Researcher: The target is a Bacillus bifunctional adenosylcobinamide kinase/adenosylcobinamide-phosphate guanylyltransferase: MAASSIIFITGGVRSGKSRFAEEVAVKLAEQAGSSLLYLASGRTEDEEMKRRISHHRQERAESGSGWITLECPDGLEQAASELTPNSVVLFDCLTTHLNNRLFSEQDGWLDRDYCQHVKISIKESIMTIAVRCKAMIIVSNEILNESIRDNEVIYTYSKILGELHQWIVRQARSAYLVESGLTVEMKGEPQ

The starting design is an 83-residue minibinder: NNISNGIKLALLELQLGGGIDKEYFTEQIQKVIDKIEEEAEPNEKTKEALEALEELKEKAKEAESISELYEIYREVKKIVLSL

The predicted pose of the binder on its target:
Amino acid sequence: MAASSIIFITGGVRSGKSRFAEEVAVKLAEQAGSSLLYLASGRTEDEEMKRRISHHRQERAESGSGWITLECPDGLEQAASELTPNSVVLFDCLTTHLNNRLFSEQDGWLDRDYCQHVKISIKESIMTIAVRCKAMIIVSNEILNESIRDNEVIYTYSKILGELHQWIVRQARSAYLVESGLTVEMKGEPQ
Amino acid sequence: NNISNGIKLALLELQLGGGIDKEYFTEQIQKVIDKIEEEAEPNEKTKEALEALEELKEKAKEAESISELYEIYREVKKIVLSL
């Protein structure tokens, strides 16, 4: 089923997971007619994200190939209309995306129905993209241990993120942990 | 390399479930132990790892905070990835 197109990449902050994810995407897109889609979860005021987007766009203008960048801080719906069956999609990242969705409405995170809606909406968006592309690479952070306290906001966020991670890994054909620039395949075919 | 795909998956499931509760952590640490007993080569390093994991499992039962559970799983990860 199309869920087998999902590749999950997790790791800590500054682990090198985004670089690894880009390398995987480029390798998968090395056939004629493939496109590389970068789904950016950062908001427009993120200067590092802006530089990354600008770099991708310049490369494409110069070579006629490279990344098509979509800025999706609040939702993934616009990505579906850009897909072809040969597209390789890099979703960077689930952690930021959940933060944007869960906290976009004042006190929404306190409402159980809202939280459930956000979780279900993210799952549906992932499936919609995954069935329409060659590969969907999802990047996410490990839950940060030093900011996790008995704090209701952090507990709610971490629980939803953990449930999404487990669901994604169950769908994924492969999963990787990236630690200090080293990658470990945690789920996949033995080769 | 003494780390089977089954052991890796069990560790990943524990890691991704962090913050759910200590009963879940305890259960998942036991699954890691079971997979190591089933699939890892029985040597002194594996025996030492299993003993350490049993201690960590008992600590998880007594954990009083999410931060303690997270530290326990970081130790579990360290032990397993060293096999």

Where is the site?

Modeller: It spans the target's helical stretch from Y155 to R170, strand residues including F8, T10, M186 and K187, and the region from E142 to I148. All structures and binding effects here are computed, with no assay behind them. The starting design, our baseline, cannot be placed reliably on the target.

Researcher: Would the binder mutations E64Q and E71I leave binding unaffected?

Modeller: Yes, essentially, as predicted. They remove negative charges from a loop and helix 4, but neither new residue touches the target consistently. The baseline stays.

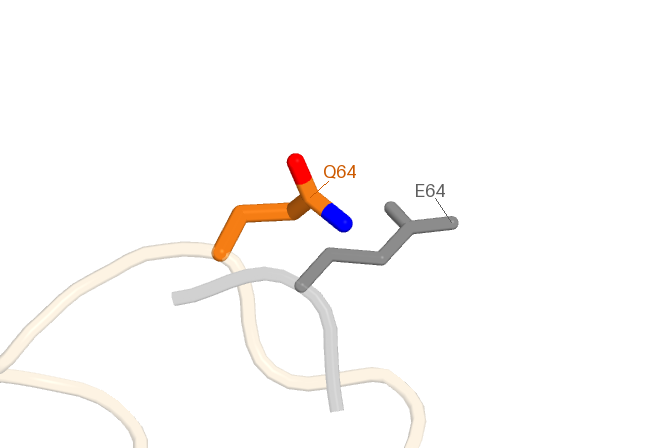
E64Q, with no target residue near enough to draw; close-ups show old side chains in gray, new ones in orange and target residues in blue. Only one of the repeated predictions is pictured each time, with dashes for its possible hydrogen bonds; only those that persist from model to model count as bonds in the text.

Researcher: Would you keep a variant with L12M and E71F?

Modeller: Drop it; predicted binding suffers. Helix 1 gets a more flexible side chain and helix 4 an aromatic one, but without a dependable pose, contacts cannot explain the loss.

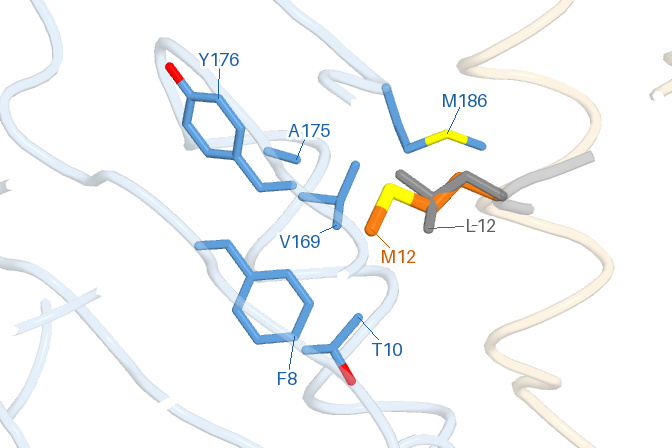
L12M with target F8, T10, V169 and M186.

Researcher: What is the expected outcome of K8M?

Modeller: Probably diminished binding. Replacing this helix 1 charge with a nonpolar chain leaves the placement unresolved.

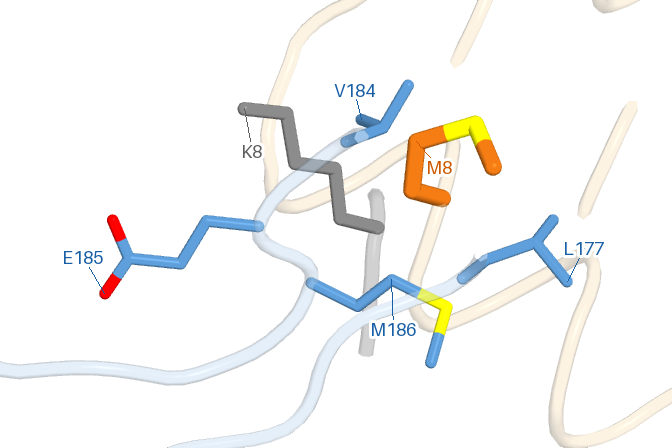
K8M with target L177, V184, E185 and M186.

Researcher: Would N5F with R74V leave binding unchanged?

Modeller: No, it is predicted to drop. Helices 1 and 4 both become more hydrophobic, yet no trustworthy interface emerges.

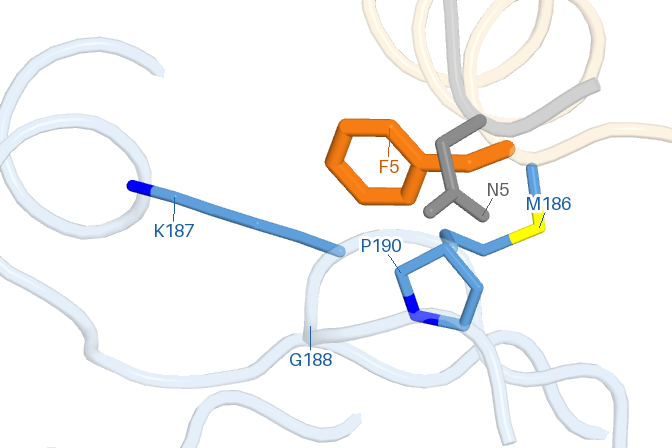
N5F with target M186, K187 and P190.

Researcher: Keep or drop L12R, G17V, E64D and R74M?

Modeller: Drop them; modelled binding weakens. Among other changes, helix 1 gains a charge and loses a glycine, but the docking is too uncertain to single out a cause.

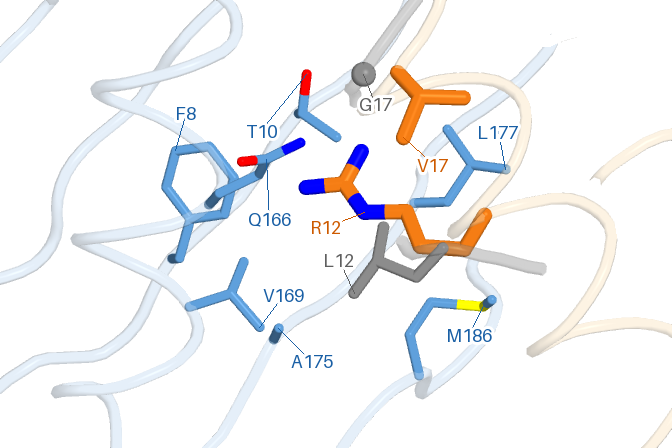
L12R and G17V with target F8, Q166, V169 and M186.

Researcher: What should I expect from L12Y, L16R, Y24F and L81F?

Modeller: Weaker predicted binding. Two helix 1 leucines become larger and more polar, while helices 2 and 4 each receive a phenylalanine. There is still no firm pose to interpret.

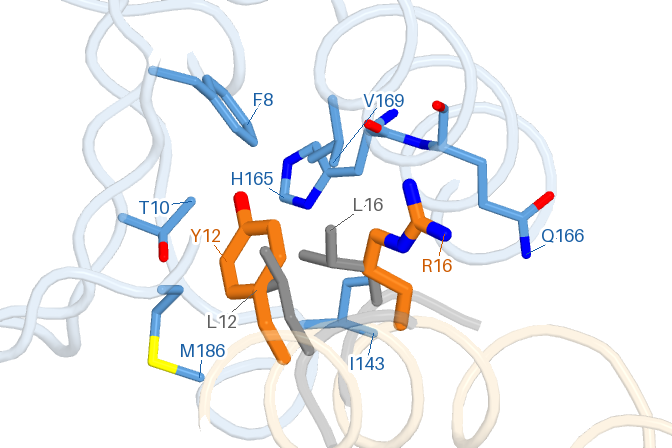
L16R and L12Y with target F8, I143, H165 and V169.

Researcher: Is L16Q alone neutral?

Modeller: No, computed binding falls. The amide may forfeit useful hydrophobic surface on helix 1, though no reliable contacts support that inference.

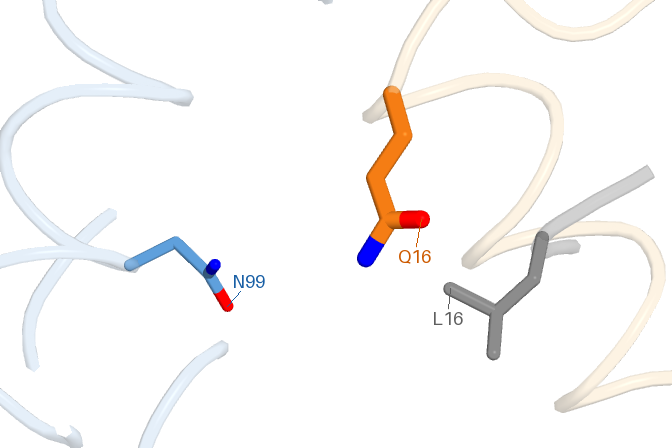
L16Q with target N99, the old binder laid onto the new pose.

Researcher: Would you keep L12M, S67E, Y70D and R74T?

Modeller: No; predicted binding declines. Helix 4 becomes more acidic and loses a ring, but the binder's position remains too doubtful to assign blame.

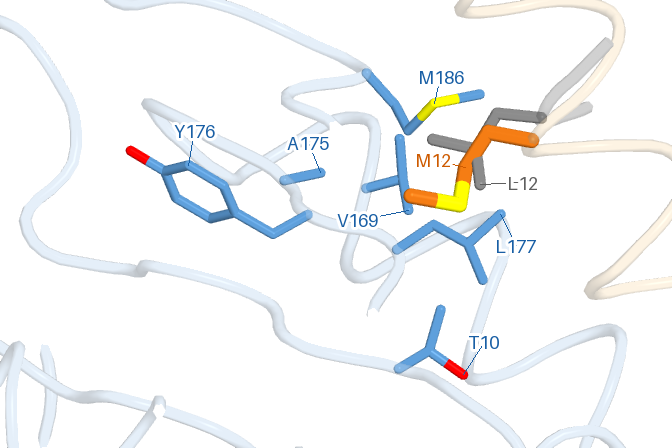
L12M with target T10, V169, L177 and M186.

Researcher: What is expected of L12V, L16I, S67E and Y70F?

Modeller: Probably reduced binding. Valine and isoleucine suit helices less well than leucine, which could matter, but again there are no credible contacts to consult.

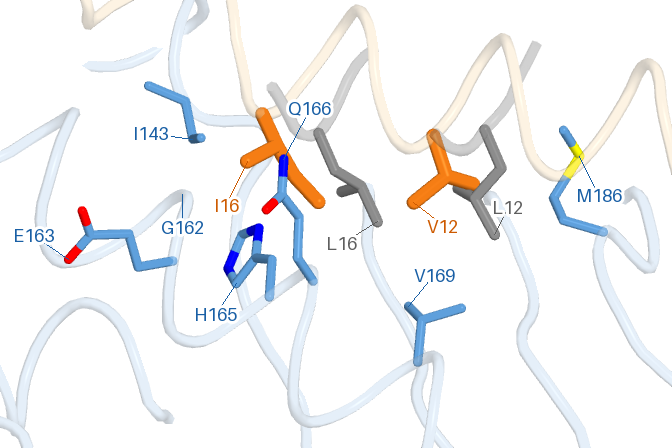
L16I and L12V with target I143, H165, V169 and M186.

Researcher: Would L12F, I66V and R74E leave binding unaffected?

Modeller: Yes, the prediction is about the same. A ring on helix 1, with a smaller side chain and a charge reversal on helix 4, does not settle the pose. The starting design remains the baseline.

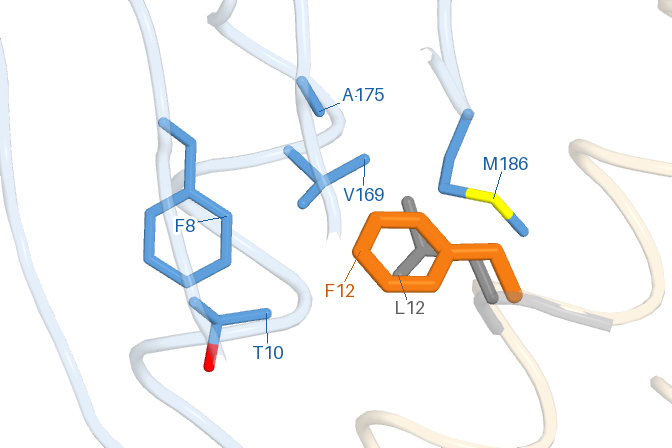
L12F with target F8, T10, V169 and M186.

Researcher: Keep or drop L9E, I20V, F25A and Y70F?

Modeller: Keep them; predicted binding improves, and a defined pose appears. On helix 1, E9 lies against target K187, a suitable partner for an acid, and V20 against target Y155. On helix 4, F70 meets target I143, L144 and I148, a greasy patch that plausibly suits a ring without a hydroxyl. A25, on helix 2, makes no lasting contact. Y70F also appeared in a losing variant, and no mutation here earns individual credit. This is the new baseline.

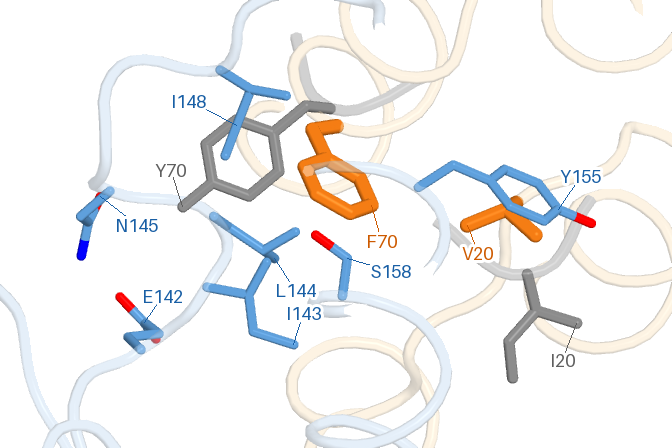
Y70F and I20V with target I143, L144, I148 and Y155.

Researcher: What is the expected outcome of E13L?

Modeller: Probably stronger binding, so it joins the baseline. This helix 1 position keeps its backbone hydrogen bond to target Q166, and leucine adds packing against Q166 and V169, which it likely covers better than a charged group can. Binder E9 gains a salt bridge to target K187, and binder Q15 a hydrogen bond to target E142. Binder K8 and L11 lose contacts with target E185 and M186, respectively.

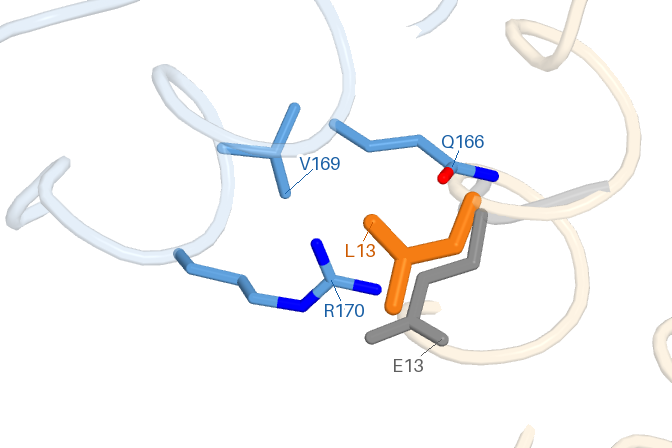
E13L with target Q166, V169 and R170.

Researcher: Would Y24V with K31E leave binding as it is?

Modeller: No, it is predicted to rise, and both helix 2 mutations carry forward. K31 sits near the like charge of target R170, whereas E31 makes no stable contact, so relieved repulsion may contribute. V24 only grazes target Q166, and the hydrogen bonds from binder Y24 and Q28 to that residue disappear. They seem dispensable.

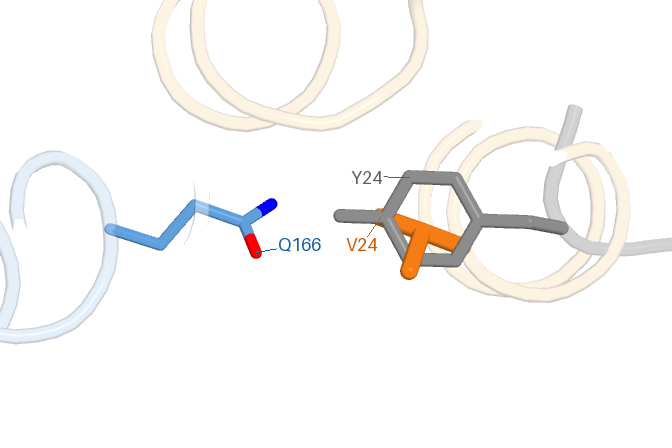
Y24V with target Q166.

Researcher: Would you keep L12F, G19P and I66V?

Modeller: Yes; modelled binding improves, giving a new baseline. Binder L12 rests on target V169 and M186, and the larger F12 also reaches T10, perhaps filling the space better. P19 has no persistent contact, while V66 retains target I148 but loses D150. Binder L16 gains packing with target V169, and binder R74 a salt bridge to target E146. The binder's E9 backbone bond to target M186 and K77 salt bridge to target E179 are lost. L12F and I66V showed no gain alongside R74E earlier, so context may matter.

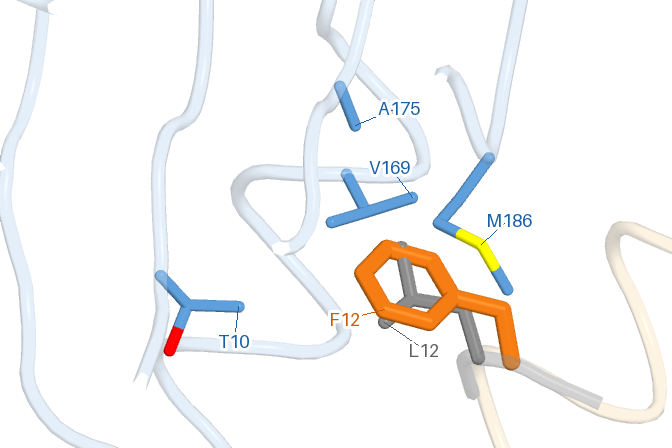
L12F with target T10, V169, A175 and M186.

Researcher: What do you expect from K8L, L13G and R74E?

Modeller: Far weaker predicted binding, and the pose becomes unreliable. Binder K8 only brushes target M186, but glycine removes the L13 side chain that covers target Q166, V169 and R170, and may loosen helix 1. R74E puts an acid where a salt bridge to target E146 was. Either could hurt; the baseline stands.

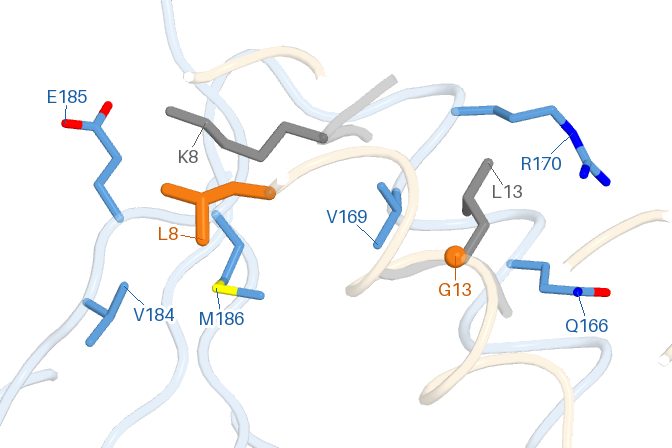
L13G and K8L with target Q166, V169, R170 and M186.

Researcher: Would K8V, Q15N, G17N and R74Y make no difference?

Modeller: No, computed binding drops sharply, so they are discarded. V8 gains packing with target M186, N17 with target G162 and Q166, and binder F12 with target F8. However, N15 loses glutamine's light contact with target E142 and L177, Y74 loses the bridge to target E146, and binder F70 leaves E146 too. Asparagine may crowd a spot where glycine just fits, but the contacts do not clearly explain so large a fall.

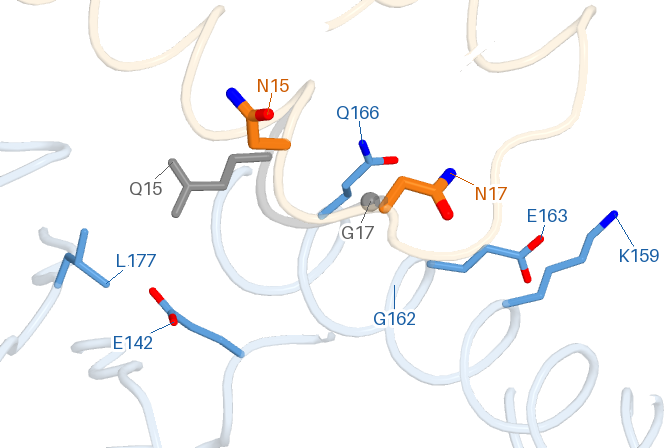
G17N and Q15N with target E142, G162, Q166 and L177.

Researcher: Keep or drop K8I with L81Y?

Modeller: Keep them; predicted binding improves. I8 nestles against target M186, a nonpolar partner that lysine only skims, and Y81 on helix 4 newly brushes it. Binder F12 gains target F8, and binder F70 trades target E146 for I143. The gain comes despite losing the binder's R74 salt bridge and bringing binder D21 near the like charge of target E163. Methionine, leucine and valine at position 8 all appeared in losing variants, so hydrophobicity there is no guarantee.

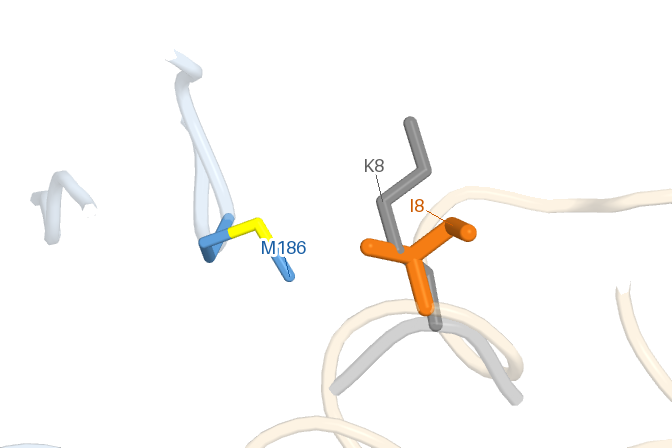
K8I with target M186.

Researcher: Which design is best overall?

Modeller: That last variant, with far better predicted binding than the start and a confidently modelled interface: NNISNGIIEALFLLQLGGPVDKEVATEQIQEVIDKIEEEAEPNEKTKEALEALEELKEKAKEAESVSELFEIYREVKKIVYSL

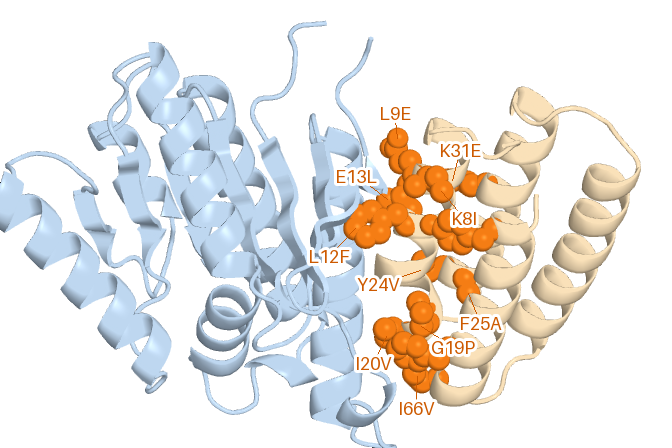
The final complex, with the target pale blue, the binder pale orange and side chains that differ from the start as orange spheres.

Researcher: So what does this target want from a binder?

Modeller: The predictions favor a hydrophobic face on helix 1. Binder I8 meets target M186, aromatic F12 spans F8, T10, V169 and M186, and L16 covers F8, H165 and V169. Leucine at 13, against target Q166 and V169, is the only gain isolated to one mutation. Nonpolar V20 covers target I143, S158 and K159. On helix 4, the binder's F70 ring sits on target I143, L144 and N145, with V66 against I148 and Y155.

Polar partners complete the modelled interface. Binder E9 and D21 form salt bridges with target K187 and K159, while binder Q28 and S67 hydrogen-bond to target R170 and N145.

The predictions argue against glutamate at binder position 13 and, on the starting background, glutamine at 16. More tentatively, since these come from combined mutations, avoid glycine at 13, bulkier residues in place of G17, and a positive charge near target R170.